# Side-chain swaps in a minibinder against Clostridium botulinum MinC

The target is the probable septum site-determining protein MinC from Clostridium botulinum: MHKDGVLIKGNREGINATIDMEKFASFEDMLNMLIKKLSKGKHFYKGTTLILNVNLSLIKKNDIKKLKESLLNEIELNEIIFEQLEQESNIQTKIFNGVYEGKTKFIRRTVRSGQCLNYPGNIVIIGDVNSGAEVHAAGNIIVLGSLKGSVNAGNTGNKKSIIAAFLLEPEILKIADVITISPDGLDKPRYPEIAKVKDGTIIVEPYLANKYI

The starting design is a minibinder of 70 residues: SSDFPGVEVELTGPLTKEVIIRIMRDGGDLIREDKEKGFDDLEFLAKFMQILDKIAVDANLKLIVFIELN

A model of the two together, with the target as the first chain:
């Protein structure tokens, strides 16, 4: 459960908020936190359905009405649905193990020197990975930009994982237990490249043959 | 640089070669358009979500958008 007692997740069908009432001293404290969090993202959920997962036995009927009125007045939602929160429900983070089991996380940023990203799935970076930066993933690593740092794909042992970038100029490439270090002084490639394991070594080849970035 | 404003975006399901090609091709096109037109973060997010939605439908993947307000 989220440390502040309110966890908000959304998809195209709506927004899910999970509330741990035991984290709050009062209903009012919970409501204030919920409004605070929803207000930060209201431009994305305007006119959508909010599903509240909460232990309904801990909320009075009059407080439910108050909650609805407050949320609809403060947040421009289309509908609010209450669902009974199941204790230790089937909501568990599934252990992600490579390409066919996992999630792909999309991150819009530049990973700068001294920064290290680690994700137990596939990572797509919309940005650059600078020299001195590190990216580690259980699955594939795809950089929509320049990759100049060090990357470690398939770090659970998945040799089928790949590393791809618009400009692949890495310090270190690692896929599973296979490592290669780029030589100094090579000309910059003019096209996207993919790195993959073949015959126990990492090979780099052109990718998106009909499109140059 | 910025993360998506108050939103975390994930695809759930196999990231096949075809899906990777689509992400790089269509994502690359959007990045070039962004450099030319200067989208704000919300506009970029909306366009990127359209790309991922088409990919998810075509490849039978689940697109998950998290709103995390920390």
């Amino acid at each position: 459960m989220h440390k502040d007692g309110v966890l908000i997740k959304g998809n195209r069908e709506g927004i899910n908020a999970t509330i741990d009432m035991e984290k709050f001293a009062s209903f009012e404290d919970m409501l204030n936190m919920l409004i605070k969090k929803l207000s930060k993202g209201k431009h994305f959920y305007k006119g959508t359905t909010l599903i509240l997962n909460v232990n309904l036995s801990l909320i009075k009927k009059n407080d439910i009405k108050k909650l609805k009125e407050s949320l609809l007045n403060e947040i421009e939602l289309n509908e609010i649905i209450f669902e009974q929160l199941e204790q230790e429900s089937n909501i568990q983070t599934k252990i992600f193990n490579g390409v066919y089991e996992g999630k792909t996380k999309f991150i819009r940023r530049t990973v700068r020197s001294g920064q290290c990203l680690n994700y137990p799935g596939n990572i797509v970076i919309i940005g650059d990975v600078n020299s001195g930066a590190e990216v580690h993933a259980a699955g594939n690593i795809i950089v929509l930009g320049s990759l100049k740092g060090s990357v470690n794909a398939g770090n659970t042992g998945n040799k089928k994982s790949i590393i791809a970038a618009f400009l692949l100029e890495p310090e270190i490439l690692k896929i599973a237990d296979v490592i290669t270090i780029s030589p100094d002084g090579l000309d910059k490639p003019r096209y996207p490249e993919i790195a993959k394991v073949k015959d126990g070594t990492i090979i780099v080849e052109p990718y998106l043959a009909n499109k140059y970035i | 640089s910025s993360d998506f404003p108050g939103v975390e975006v994930e695809l759930t399901g196999p990231l096949t070669k075809e899906v990777i090609i689509r992400i790089m091709r269509d994502g690359g096109d959007l990045i070039r358009e962004d450099k030319e037109k200067g989208f704000d973060d919300l506009e970029f997010l909306a366009k990127f979500m359209q790309i991922l939605d088409k990919i998810a439908v075509d490849a039978n993947l689940k697109l998950i958008v998290f709103i995390e307000l920390n």

At the starting site, the binder's first strand pairs with the target's backbone at Thr104 and Phe106. Its first helix covers a hydrophobic patch that includes target Ile142, Leu144 and Tyr207, while its second helix meets target Phe106, Arg108 and Ile126. Its second strand lies beside target Lys9 and Gly10.

All structures, and all verdicts on whether a swap strengthens, weakens or preserves binding, are computed rather than measured. Each variant is made from and compared with the reference, meaning the best design so far, initially the starting design. Swaps are always in the binder.

## Ile64 to Arg and Phe66 to Lys

Problem: Compared with the reference, does the variant with Ile64 to Arg and Phe66 to Lys have improved predicted binding?

Solution: No, predicted binding declines sharply. In the reference's second strand, Ile64 grazes target Gly10 and Phe66 rests against target Lys9. The variant cannot be placed reliably, so its contacts are unknown. Exchanging an aromatic ring for a positive charge beside a lysine may be unfavorable, but this pair alone cannot separate the swaps.

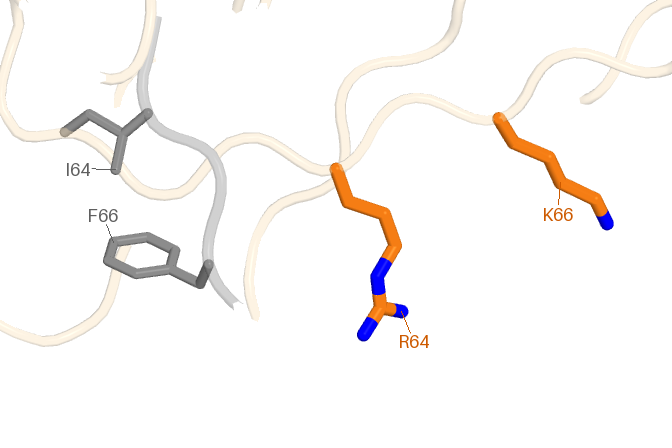
Ile64 to Arg and Phe66 to Lys, with the old binder overlaid on the new pose; close-ups show old side chains in gray, new ones in orange and any target residues in blue. The close-ups each come from a single predicted structure, whose polar contacts are dashed; only those that persist from model to model count as bonds in the text.

## Pro14 to Glu

Problem: Does Pro14 to Glu hurt or help binding?

Solution: It is predicted to hurt. The loop proline lies against target Tyr100, whereas glutamate only brushes target Lys160. Despite new contacts elsewhere, binder Val9 loses its backbone hydrogen bond to target Phe106. Proline's rigid ring may both suit the tyrosine and steady the neighboring strand.

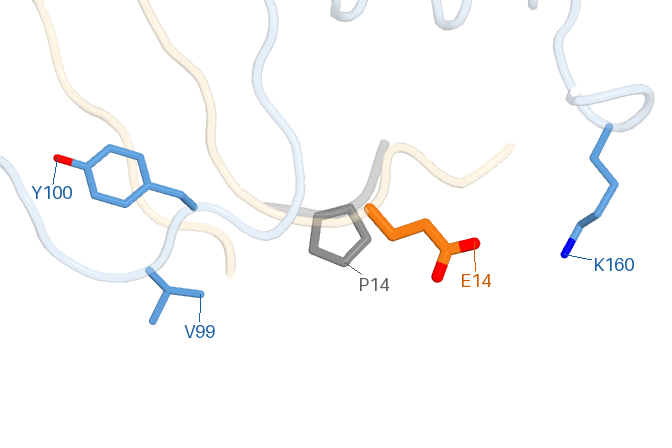
Pro14 to Glu, with target Val99, Tyr100 and Lys160.

## Pro14 to Glu and Ile64 to Arg

Problem: Will Pro14 to Glu with Ile64 to Arg let the binder engage the target more strongly?

Solution: No, it is predicted to engage about as strongly, so the reference stays. Glu14 trades the packing on target Tyr100 for a place near the like-charged target Glu101, and Arg64 just reaches target Asn11. Since Glu14 alone does worse, arginine may offset its cost, though the contacts do not show how.

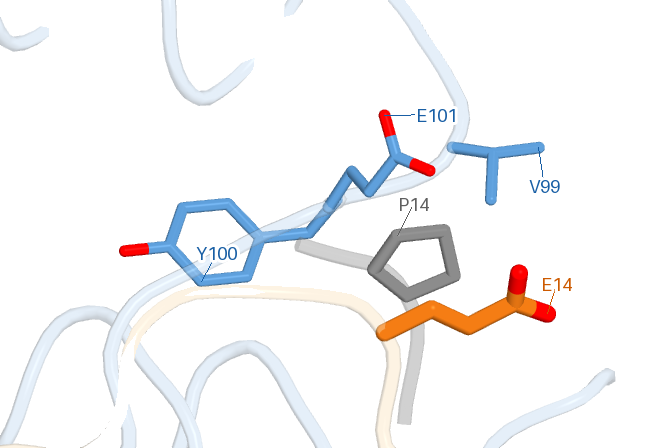
Pro14 to Glu, with target Val99, Tyr100 and Glu101.

## Arg25 to Glu

Problem: What is the expected binding outcome of Arg25 to Glu?

Solution: Probably unchanged binding, and the swap is not kept. Arg25, in the first helix, leans on target Lys211. Glutamate keeps that contact, adds a backbone hydrogen bond to the same lysine and touches target Leu208. Reversing the charge beside a lysine looks attractive, but no salt bridge appears, which may explain the indifference.

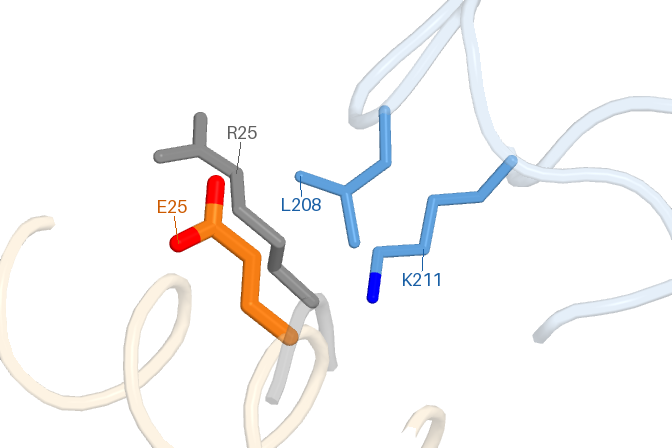
Arg25 to Glu, with target Leu208 and Lys211.

## Ile64 to Arg

Problem: How does Ile64 to Arg alone affect the binder's recognition of the target?

Solution: Predicted recognition improves, and this variant becomes the reference. A glancing contact with target Gly10 gives way to one with target Asn11, and the backbone hydrogen bond to that glycine passes from binder Val65 to Ile67. The strand may settle better, but arginine's own contacts explain little. The result also implicates Lys66 in the first variant's decline, at least in that setting.

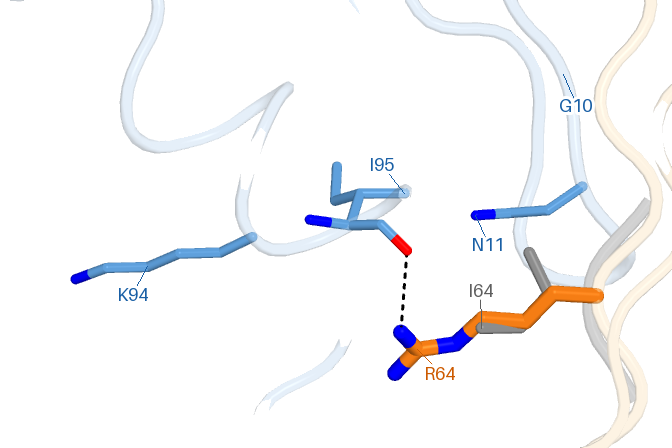
Ile64 to Arg, with target Gly10, Asn11, Lys94 and Ile95.

## Lys17 to Gln

Problem: Does the Lys17 to Gln variant improve on the reference's binding?

Solution: No, modelled binding declines. Both residues, in the first helix, sit against target Tyr207 and make a backbone hydrogen bond to it, so local contacts do not explain the difference. The cost may be indirect: binder Phe4 leaves target Ile126, and binder Asp29 loses its salt bridge to target Lys211.

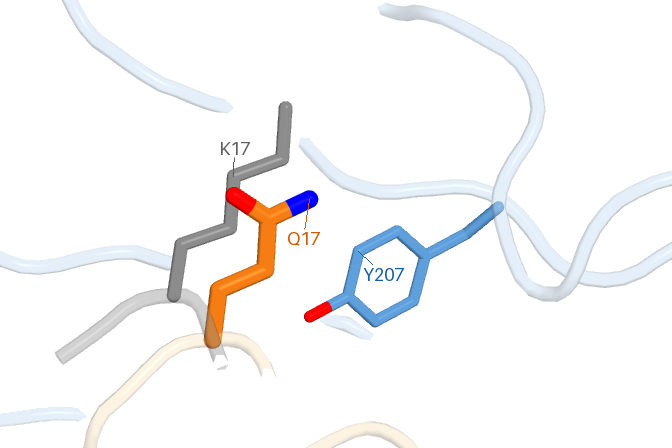
Lys17 to Gln, with target Tyr207.

## Ser2 to Asp, Leu15 to Ile and Ile21 to Val

Problem: Do Ser2 to Asp, Leu15 to Ile and Ile21 to Val together hurt or help?

Solution: They hurt predicted binding badly. Ser2 scarcely meets the target, while Asp2 forms a salt bridge with target Lys105. Loop residue 15 moves from target Asn122 to Tyr100, and the shorter Val21 keeps target Tyr207 but no longer packs against Leu208. The binder shifts, and its Val9 loses backbone pairing with target Phe106. Disturbed packing and pairing may outweigh the new charge pair, though no single swap can be blamed.

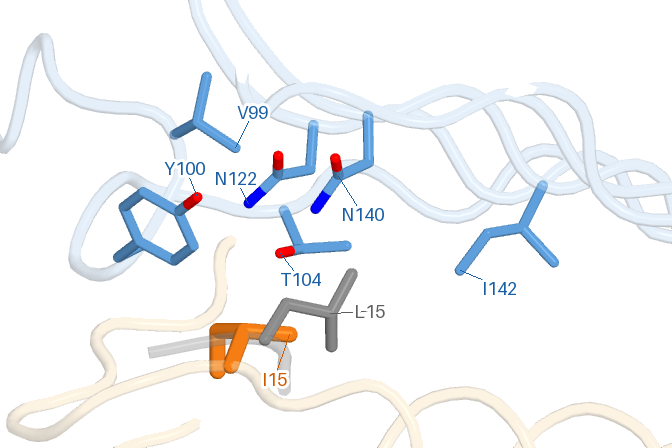
Leu15 to Ile, with target Tyr100, Thr104, Asn122 and Ile142.

## Glu10 to Gln and Leu11 to Ile

Problem: Will Glu10 to Gln and Leu11 to Ile make the binder hold the target more strongly?

Solution: No, about as strongly by prediction, and neither is carried forward. In the first strand, Glu10 rests on target Lys103, while Gln10 only skims that area. Ile11 preserves leucine's backbone bond to target Thr104 and its packing against target Phe106. Although the pose shifts, either aliphatic side chain seems able to do this job.

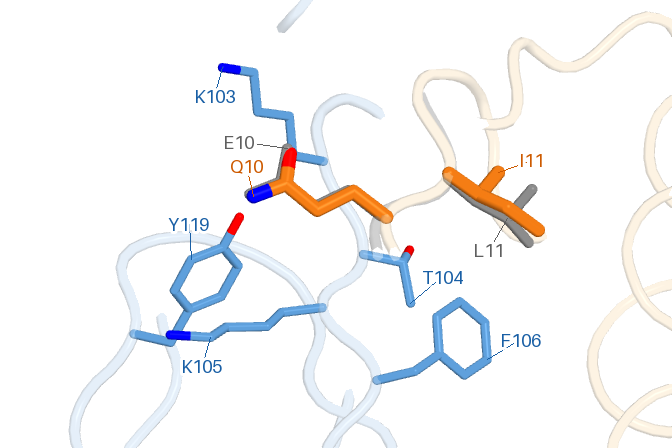
Glu10 to Gln and Leu11 to Ile, overlaid on the new pose with target Lys103, Thr104, Phe106 and Tyr119.

## Phe4 to Asp and Glu68 to Leu

Problem: What binding outcome is expected from Phe4 to Asp with Glu68 to Leu?

Solution: Probably diminished binding. Phe4, in the opening loop, covers target Arg108 and Ile126, while aspartate finds no lasting partner. In the second strand, Leu68 settles against target Lys9, which glutamate only grazes. Losing the aromatic surface plausibly costs more than leucine adds, although neither swap is tested alone.

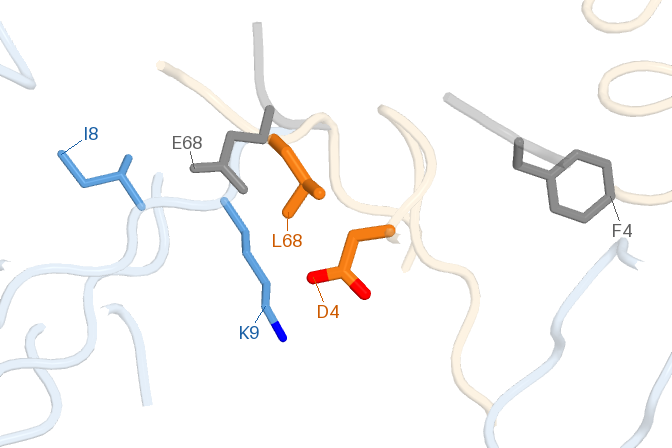
Phe4 to Asp and Glu68 to Leu, overlaid on the new pose with target Ile8 and Lys9.

## Leu15 to Arg, Met24 to Trp and Glu68 to Trp

Problem: What do Leu15 to Arg, Met24 to Trp and Glu68 to Trp do to recognition?

Solution: Predicted recognition suffers greatly. In the reference, Leu15 meets target Asn122 and Glu68 is peripheral, while Met24 nestles among target Ile142, Leu144, Ala164, Ala165, Phe166 and Tyr207. Rigid, bulky tryptophan may not fit where flexible methionine does. That remains an inference, since three residues change and no dependable pose emerges.

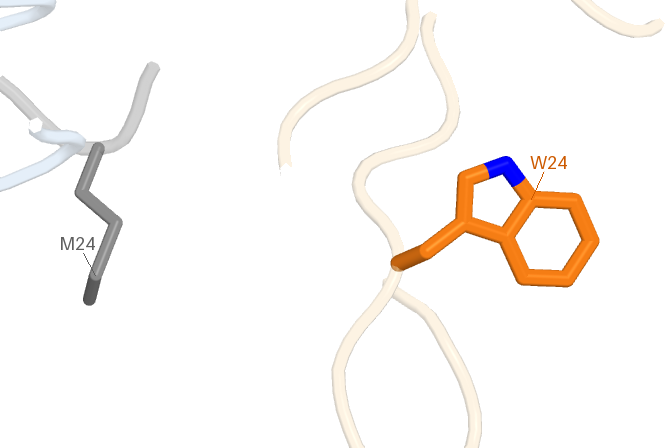
Met24 to Trp, with the old binder overlaid on the new pose.

## Leu11 to Tyr, Thr12 to Trp and Ile20 to His

Problem: Is binding improved over the reference by Leu11 to Tyr, Thr12 to Trp and Ile20 to His?

Solution: No, computed binding falls steeply. Before the swaps, Leu11 lies on target Phe106, Thr12 brushes target Gly102 and Lys103, and Ile20 fits against target Ile142, Ile162 and Tyr207. The variant's placement is too uncertain to assign contacts. Large rings could crowd the paired strand, and polar histidine could suit the hydrophobic patch poorly.

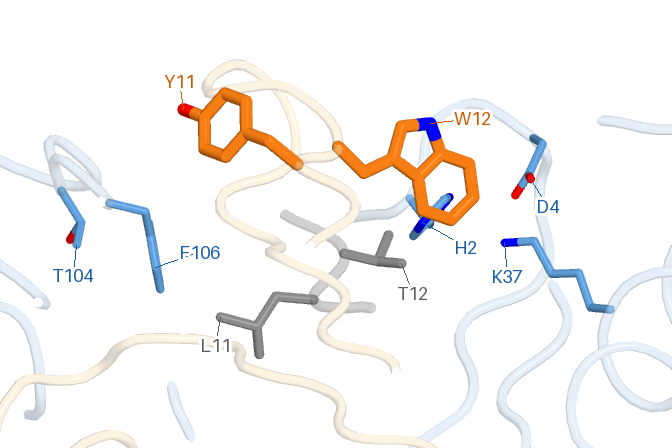
Leu11 to Tyr and Thr12 to Trp, overlaid on the new pose with target His2, Asp4, Lys37, Thr104 and Phe106.

## Asp53 to Ala and Glu68 to Asn

Problem: Does combining Asp53 to Ala with Glu68 to Asn hurt or help binding?

Solution: It is predicted to help, and both swaps join Arg64 in the reference. Asp53, in the second helix, has no steady partner in the previous reference, whereas alanine tucks against target Leu56, Ser57 and Gln84. Residue 68 remains a light contact, now near target Asn78.

The pose shifts, bringing binder Leu42 onto target Lys61 and Ile64 and giving binder Asp40 a salt bridge to that lysine. A small, uncharged side chain may let the helix approach this surface without burying a carboxylate, but the credit belongs to the pair.

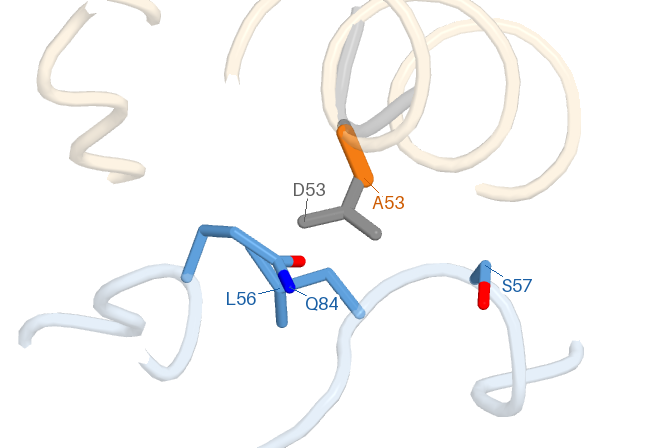
Asp53 to Ala, overlaid on the new pose with target Leu56, Ser57 and Gln84.

## Pro14 to Glu and Leu15 to Ile

Problem: Will Pro14 to Glu and Leu15 to Ile let the binder engage more strongly?

Solution: No, less strongly in the model. Glu14 gains a backbone hydrogen bond to target Val99, but gives up proline's packing on target Tyr100 and approaches the negative target Glu101. Ile15 only skims target Asn122, where leucine sits snugly. Charge repulsion and isoleucine's branching near the backbone may each unsettle this loop.

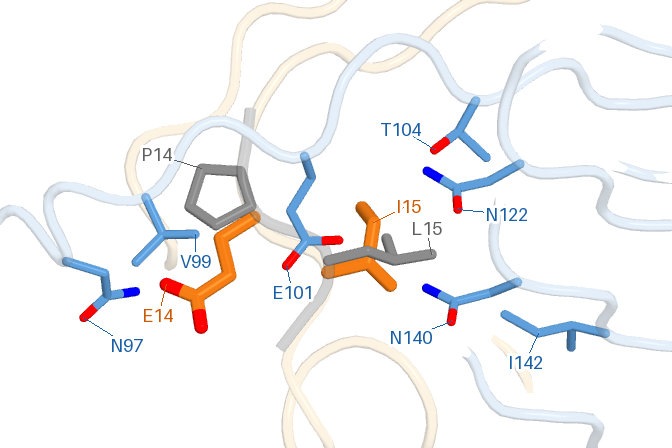
Pro14 to Glu and Leu15 to Ile, with target Val99, Glu101, Thr104 and Asn122.

## Lys17 to Glu, Phe48 to Leu and Phe66 to Lys

Problem: What is the expected outcome of Lys17 to Glu, Phe48 to Leu and Phe66 to Lys?

Solution: Probably improved binding, and all three are kept. Lys17 has no stable contact in this reference, while Glu17 rests on target Tyr207 and forms a salt bridge with target Lys211, which neutral glutamine cannot do. Leu48 keeps target Ile126 but gives up Phe106. Lys66 retains phenylalanine's contact with target Ile81 and adds target Glu79. The strand now has an acidic neighbor in place of target Lys9, which may explain why lysine is acceptable here. The individual contributions remain unresolved.

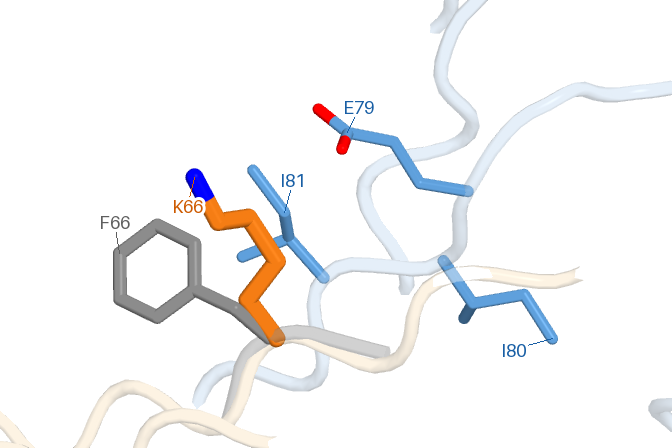
Phe66 to Lys, with target Glu79, Ile80 and Ile81.

## What this target wants from a binder

The best design overall carries Glu17, Leu48, Ala53, Arg64, Lys66 and Asn68. It ranks far above the start in predicted binding and has a confidently modelled interface.

Its sequence is: SSDFPGVEVELTGPLTEEVIIRIMRDGGDLIREDKEKGFDDLEFLAKLMQILAKIAVDANLKLRVKINLN

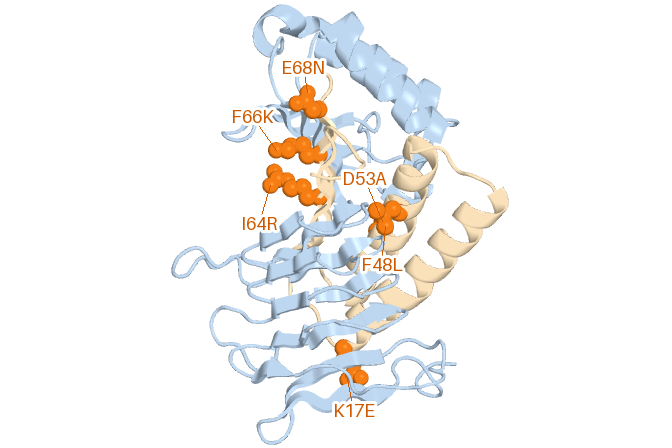
The whole final complex, with the target pale blue, the binder pale orange and the side chains that differ from the start as orange spheres.

The predictions favor backbone pairing along both binder strands: Val9 and Leu11 with target Phe106 and Thr104, and Leu63, Val65 and Ile67 with target Gln84, Phe82 and Ile80. They also favor medium-sized hydrophobic side chains at binder positions 20, 21 and 24, over the patch around target Ile142 and Tyr207. On the second helix, nonpolar Leu42 and Met49 and a small Ala53 suit the surface around target Leu56 and Ile64.

Around this packing, the favored design matches charges. Binder Glu17 pairs with target Lys211, binder Asp34 and Asp41 with target Arg108, and binder Arg64 with target Glu13 and Glu83.

The predictions also favor keeping binder Phe4, Pro14 and Leu15. They argue against glutamate at binder position 14 and glutamine at 17. Less certainly, because those swaps come in groups, they argue against large aromatic rings at 11, 12 and 24 and histidine at 20. Lysine at 66 appears suitable only when its strand lies beside target Glu79 and Ile81.